Researcher: The target is a phage terminase large subunit N-terminal domain-containing protein from a marine metagenome.

Target sequence: MKTYKQFLYENFPRQLLEASLWDYMYKKNKAIFYRGQSSSGKGMGIGMLGLGIYLTWSESMAQSFAKKQSRGVVQTFKVKRGLKMADNTSNDFAKAMANLGRKPWEWSHSKEFSGFLTGELKQMGYDGAYSDNPAEGIVIFDKKNAKEIK

Starting minibinder: SEERRQQLAVKFAAAFIIEQIEKDPEIRRIFEGEIGKQKKNGIDPDGFMRFLKEIVRKFPDNLFFIAAADIFRDMNDEARRHLIELLIKFLESQ

Computed backbone of the complex, before any changes:
């Protein structure tokens, strides 16, 4: 029985298999991204991609997140062109995680450790991080690179 | 290019859907039902769009289905048909 990854390798050229969801969605969305958040939540997010502004490329997904919040809202952001984004499966991301010396669940629940991850990735030149898993989203490390437009 | 963008849409939507089919036998059975209709009656992209909307309604917390439905909605007709053909091919290979 073939795994879905093996099926994809057999049915798509390497160029398409290697394309990042970030690059695809940035162009498709014309730099527009969304956040579903409680109306009282204004700060930087803590999570498995680091410390920063957590966004999704899908308005529908942001609406789903907002519905789970007390007085939830969907915010719209324009993300600066040309950002260097770390794939959470990349060697650089793995090196940053190894430097934490902690297990993933410890840093995803701690501002200190999420901030350390962001610091490591920023020293490598990254402006954010992303995952091909839509539930994990993307993060922009610096507020100046993602401006709310509502 | 637009052609490349449509090919990427097919790849990402296929990946999201197929991963869910592999993880959950109930999801697999539901998709087998619709894909069986597509195979027997001919490919019907509008019908598949309605099916994906129903999937999202039935599983409202599954972000993979929300993502796939959003991507499929924005596909041109050729890309939509390509995705359905890939799903037929995948389910037949199982």
């Amino acid at each position: 029985m073939k795994t879905y990854k093996q099926f994809l390798y057999e049915n798509f050229p390497r160029q398409l298999l290697e394309a990042s969801l970030w690059d695809y969605m940035y162009k498709k969305n014309k730099a527009i991204f969304y956040r579903g958040q409680s109306s009282s939540g204004k700060g930087m997010g803590i999570g498995m991609l680091g410390l920063g502004i957590y966004l999704t490329w899908s308005e529908s997904m942001a609406q789903s997140f907002a519905k789970k919040q007390s007085r939830g809202v969907v915010q719209t952001f324009k993300v600066k062109r040309g950002l260097k984004m770390a794939d959470n499966t990349s060697n650089d991301f793995a090196k940053a995680m190894a430097n934490l010396g902690r297990k993933p669940w410890e840093w995803s629940h701690s501002k200190e450790f999420s901030g350390f991850l962001t610091g490591e990735l920023k020293q490598m030149g990254y402006d954010g991080a992303y995952s091909d898993n839509p539930a994990e989203g993307i993060v922009i490390f610096d507020k100046k690179n993602a401006k709310e437009i509502k | 290019s637009e052609e490349r963008r449509q090919q990427l849409a097919v790849k990402f939507a296929a990946a999201f859907i197929i991963e869910q089919i592999e993880k959950d036998p109930e999801i697999r059975r539901i998709f087998e039902g619709e894909i069986g209709k597509q195979k027997k009656n001919g490919i019907d992209p509008d019908g598949f769009m309605r099916f994906l909307k129903e999937i999202v309604r039935k599983f409202p917390d599954n972000l993979f289905f929300i993502a796939a439905a959003d991507i499929f909605r924005d596909m041109n007709d050729e890309a939509r048909r390509h995705l359905i053909e890939l799903l037929i091919k995948f389910l037949e290979s199982q």

Modeller: All structures and outcomes here are computed, with binding judged from modelled interfaces rather than measured.

Researcher: What does F12W+F90L do to the binder?

Modeller: It scores about the same. In helix 1, W12 keeps the phenylalanine's contacts with target L21 and Y24 and also reaches target D132. In helix 5, L90 still rests against target F7. The starting design remains the template.

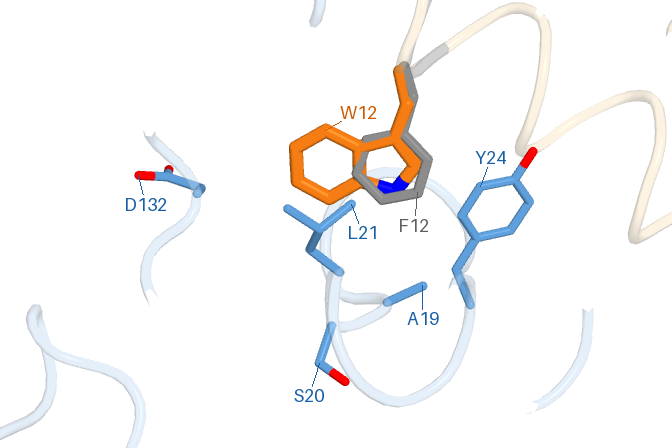
F12W beside target L21, Y24 and D132, with the old side chain gray, the new one orange and target residues blue. These views use one predicted model apiece and draw its polar contacts as dashes; only those that persist from model to model count as bonds in the text.

Researcher: And F12V+E22P, both in helix 1?

Modeller: That is expected to be a much weaker binder. Valine reaches target L21 but loses Y24. Proline gives up E22's packing on target T3 and Y4 and its hydrogen bond to the Y4 backbone, and may distort the helix. Either replacement could be responsible.

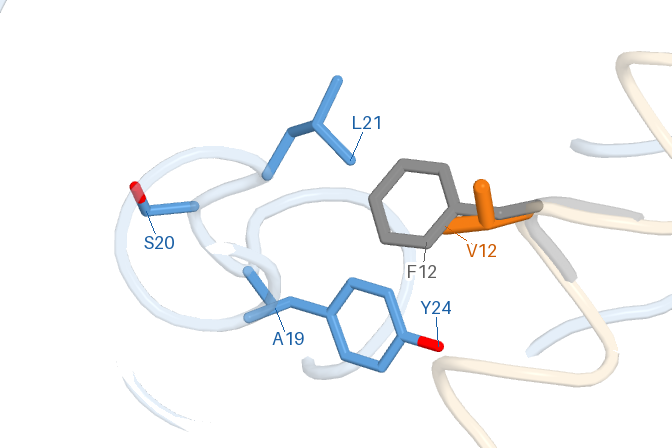
F12V near target L21 and Y24.

Researcher: What about V10F+L86I?

Modeller: The pair is expected to hurt. Binder F10 touches target F12, as valine does. In helix 5, I86 keeps target F7 and N11 but loses F12, while binder K89 slips off F7. That thinner packing may outweigh new hydrogen bonds from binder K11 to the target backbone.

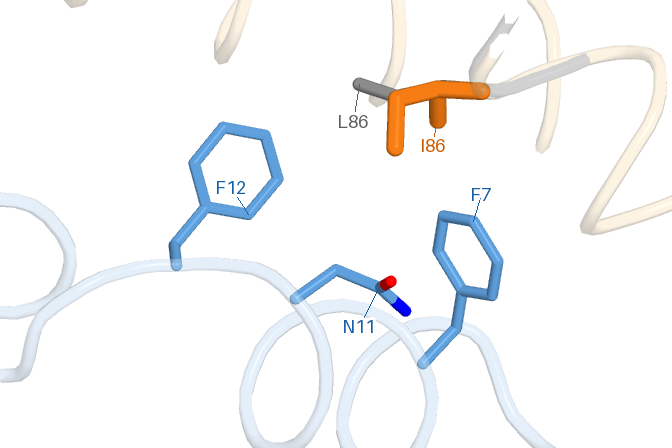
L86I with target F7, N11 and F12.

Researcher: How does Q7H+K89E fare?

Modeller: It is inferior by the score. Histidine in helix 1 adds target F12 and P13 to the existing L16 contact. However, E89 in helix 5 keeps only target F7, losing lysine's packing and hydrogen bond with N11, a plausible cost.

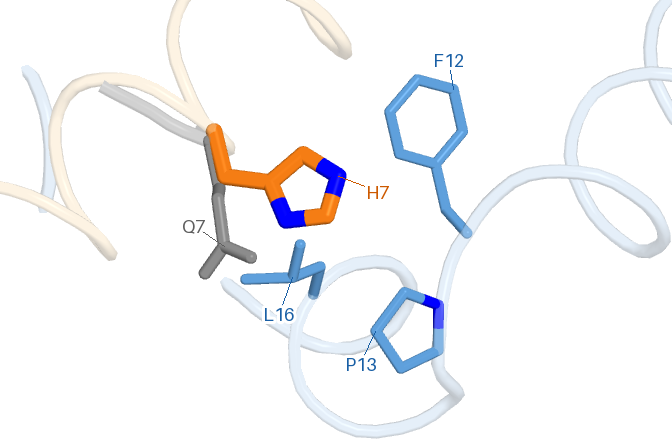
Q7H with target F12, P13 and L16.

Researcher: Suppose the variant is F12V+I71L+F90H?

Modeller: It is expected to hurt badly, and the complex cannot be modelled reliably enough to read contacts. The template uses these positions to cover target L21 and Y24, M25 and W57, and F7, respectively. Both variants carrying F12V fare very poorly, which casts suspicion on valine without isolating it.

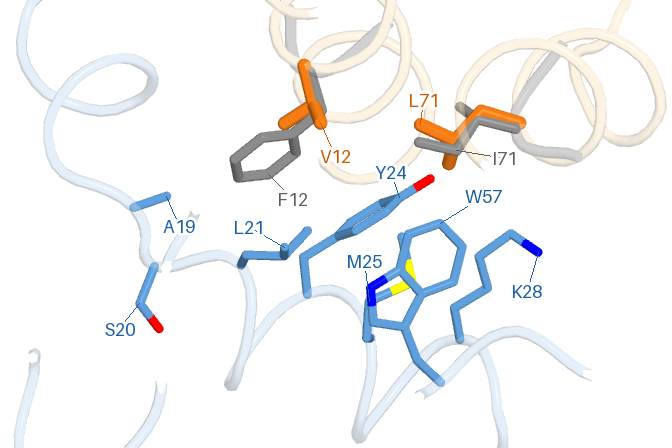
F12V and I71L laid onto the template's pose, near target L21, Y24, M25 and W57.

Researcher: And R4Y+L8I+F12W?

Modeller: The score is essentially unchanged. Binder Y4 meets target L16 as arginine does, while I8 loses L16 but keeps target A19 and Y24. W12 holds target L21 and trades Y24 for D132. A large aromatic again seems acceptable there. The template stays.

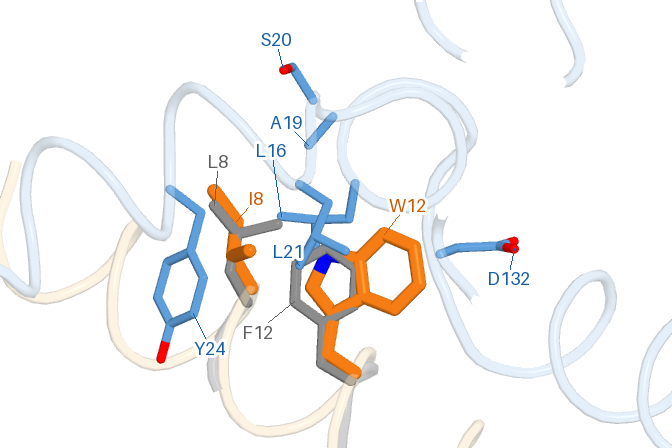
F12W and L8I near target L16, A19, L21, Y24 and D132.

Researcher: What happens with F16L+L63N+I71F?

Modeller: This is expected to be a stronger binder, and it becomes the template. In helix 4, F71 extends isoleucine's coverage of target M25 and W57 to Y24 and P134, as suits a broad ring on a hydrophobic patch. N63 retains target M61 and A135, and binder L16 adds A135 to its P134 contact. Binder F12 also reaches P134, while F64 and A67 lose it. The gain may come from this collective repacking.

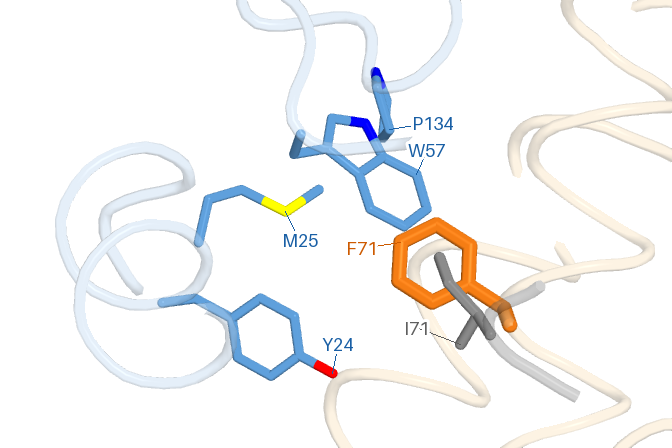
I71F with target Y24, M25, W57 and P134.

Researcher: On that template, what of R5D+E19I?

Modeller: It is superior by the score, so both replacements carry forward. In helix 1, R5 only grazes target Y24, whereas D5 forms a salt bridge with target K27. I19 packs against target Y4 but cannot make glutamate's hydrogen bond. The charge pairing is a possible source of the gain.

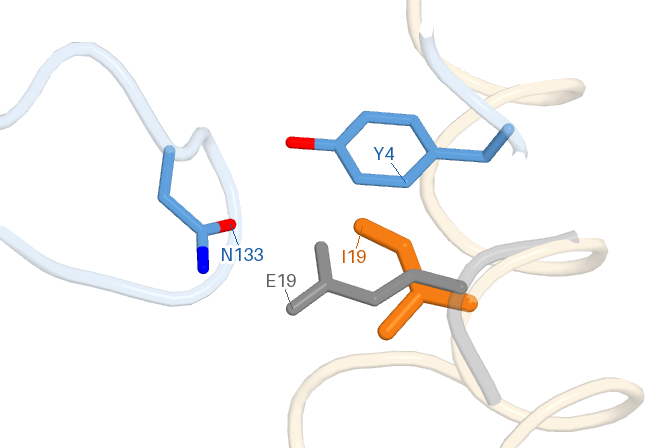
E19I near target Y4 and N133.

Researcher: Then I18L+I19E, which returns position 19 to glutamate?

Modeller: Together they are expected to help, giving a new template. Binder L18 covers target Y4 and F7 as isoleucine does, E19 regains its hydrogen bond to Y4, and binder F90 now touches Y4 too. Closer engagement of that tyrosine may explain it, though leucine also generally suits helices better.

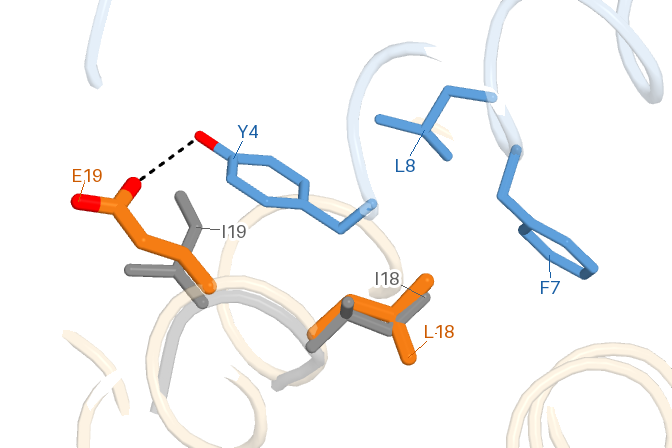
I18L and I19E with target Y4, F7 and L8.

Researcher: How about N63P+F71W in helix 4?

Modeller: The variant is expected to be a weaker binder. P63 adds target P134, but W71 exchanges target Y24 and P134 for L21 and K28. Binder F12 loses P134, and binder L16 and F64 lose A135. The larger ring or rigid proline may disturb the fit around that target loop.

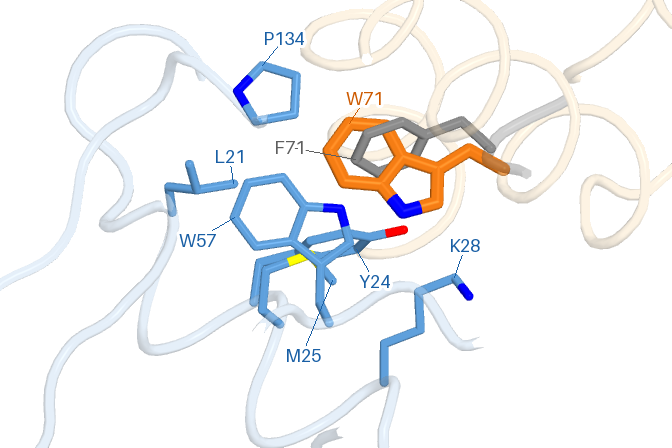
F71W among target L21, Y24, M25, K28, W57 and P134.

Researcher: And R4Y+D5S?

Modeller: It is level by the score, so the template stands. Tyrosine lies against target Q15 and L16, which arginine only brushes, while serine forfeits the salt bridge to target K27. The effects may cancel, or neither may matter much.

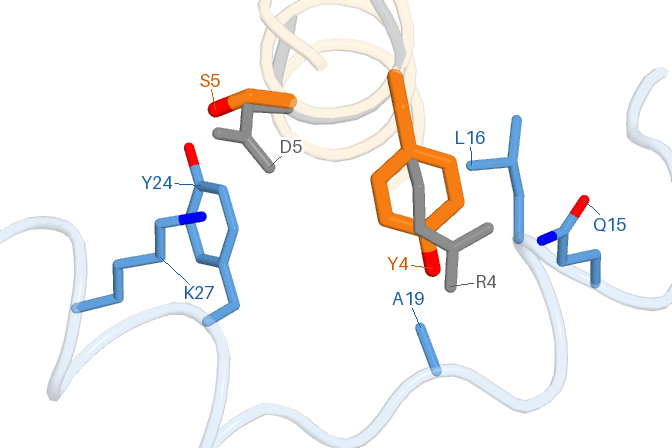
R4Y and D5S near target Q15, L16, Y24 and K27.

Researcher: What does F71L+F90A give?

Modeller: Little change is expected, and neither replacement is kept. L71 holds target Y24 and W57 but loses M25 and P134. A90 holds target F7 but loses Y4. The contacts do not explain this tolerance, but neither ring appears essential.

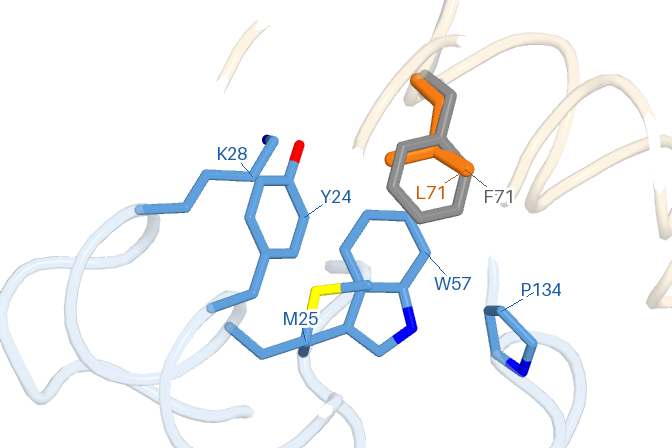
F71L near target Y24, M25, W57 and P134.

Researcher: And A15L+L86Y?

Modeller: That is inferior by the score. In helix 1, L15 packs on target L8, which alanine hardly reaches. Y86 keeps target F7, N11 and F12 and adds a hydrogen bond to the N11 backbone. These gains do not account for the decline, though the added bulk might fit poorly.

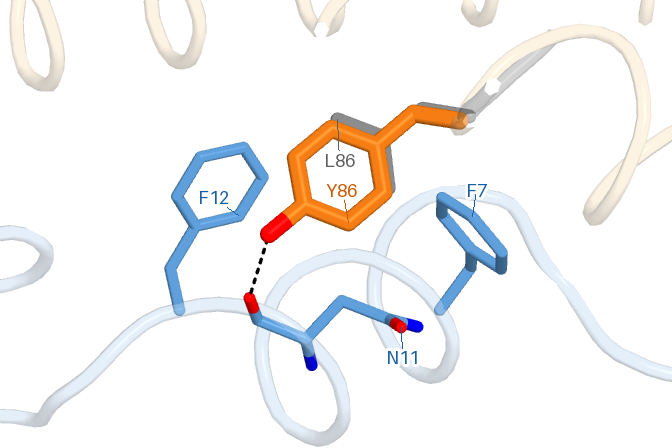
L86Y with target F7, N11 and F12.

Researcher: What about A15V+E22R+L86M?

Modeller: They are expected to hurt. V15, like alanine, only skims target Y4 and L8. R22 still touches Y4 but lacks the hydrogen bond to its backbone, and M86 loses target N11. Binder L18 also leaves target F7, suggesting a looser hold on this target helix.

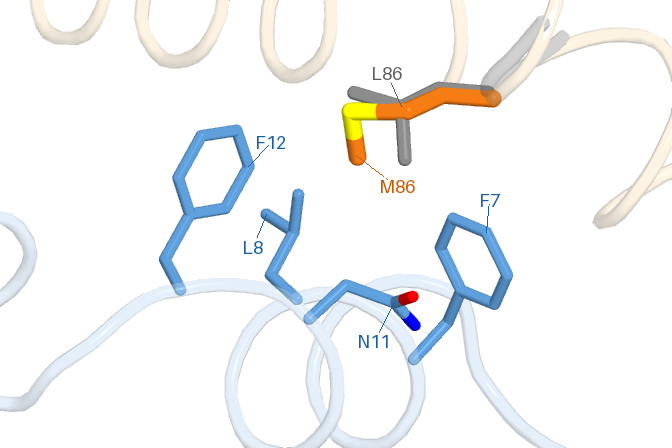
L86M near target F7, L8, N11 and F12.

Researcher: And A9R+E22I+L86M?

Modeller: It is far inferior by the score. In helix 1, R9 hydrogen bonds to target Y24, but binder F71 loses that residue, perhaps through competition. M86 keeps leucine's partners this time. I22 touches target Y4 without the backbone hydrogen bond. Every variant replacing E22 loses that bond and declines, though each carries other replacements.

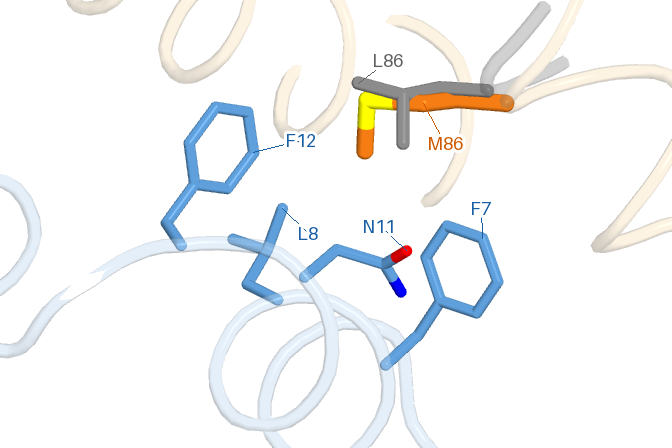
L86M beside target F7, L8, N11 and F12.

Researcher: How does R4Y+L8F+F90H compare?

Modeller: A weaker binder is expected. Binder Y4 again packs on target Q15 and L16. F8 adds target L21 to leucine's contacts, but binder F12 loses target Y24, hinting at crowding between the rings. H90 keeps target F7 and loses Y4, although A90 does the same in a variant with no net cost.

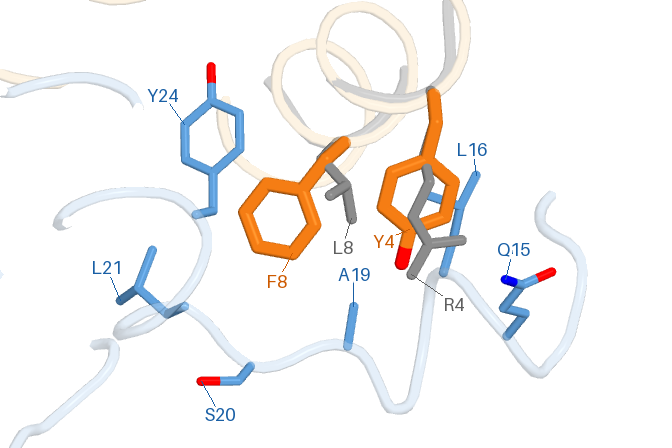
L8F and R4Y near target Q15, L16, A19, L21 and Y24.

Researcher: And A67D+F71D?

Modeller: This is expected to hurt. Alanine 67 makes only glancing contacts, whereas D67 hydrogen bonds to target W57 and packs on W57 and M61. D71 forms a salt bridge with target K28 but abandons Y24, M25, W57 and P134. The polar gains probably cannot repay uncovering that hydrophobic patch.

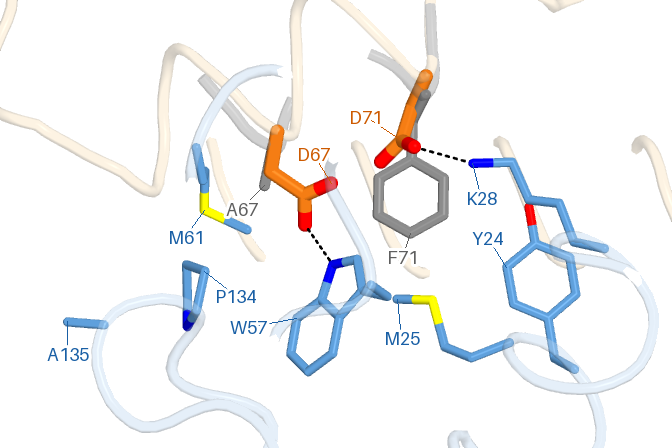
A67D and F71D near target Y24, M25, K28, W57, M61 and P134.

Researcher: Which design comes out best overall?

Modeller: The template carrying R5D+F16L+I18L+L63N+I71F. It is expected to be a much stronger binder than the start, and its interface is predicted with confidence.

Final sequence: SEERDQQLAVKFAAALILEQIEKDPEIRRIFEGEIGKQKKNGIDPDGFMRFLKEIVRKFPDNNFFIAAADFFRDMNDEARRHLIELLIKFLESQ

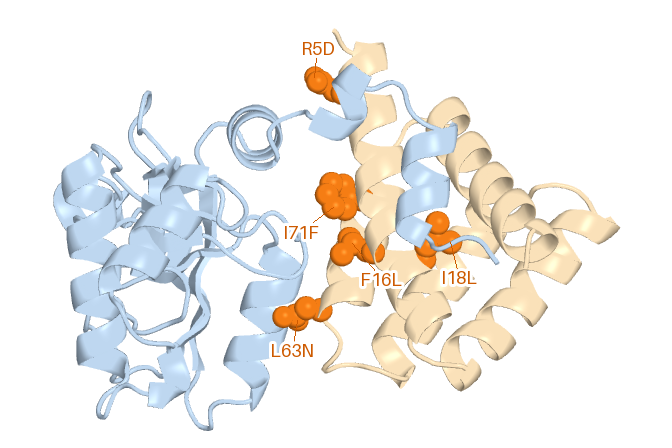
The final complex, with the target pale blue, the binder pale orange and side chains differing from the start as orange spheres.

Researcher: So what does this target want from a binder?

Modeller: The predictions favor hydrophobic coverage of two regions, though no variant isolates a single replacement. Around target L21, Y24, M25, W57 and P134, they favor an aromatic at binder position 12, phenylalanine or leucine at 71, and leucine at 8 and 16. Around target Y4, F7, N11 and F12, they favor leucine at binder positions 18 and 86, while 90 is more forgiving.

Polar contacts border this packing: binder E19 and E22 with target Y4, binder K89 with target N11, and binder D70 with target S58 and S60. Binder D5, D61 and D74 pair with target K27, K68 and K28, respectively, though D5 appears replaceable.

The predictions argue against valine at binder position 12, replacing E22 or L86, reversing the charge at 89, enlarging A15, and putting aspartate or tryptophan at 71. Extra contacts are no sure route to stronger predicted binding, especially when existing ones are displaced.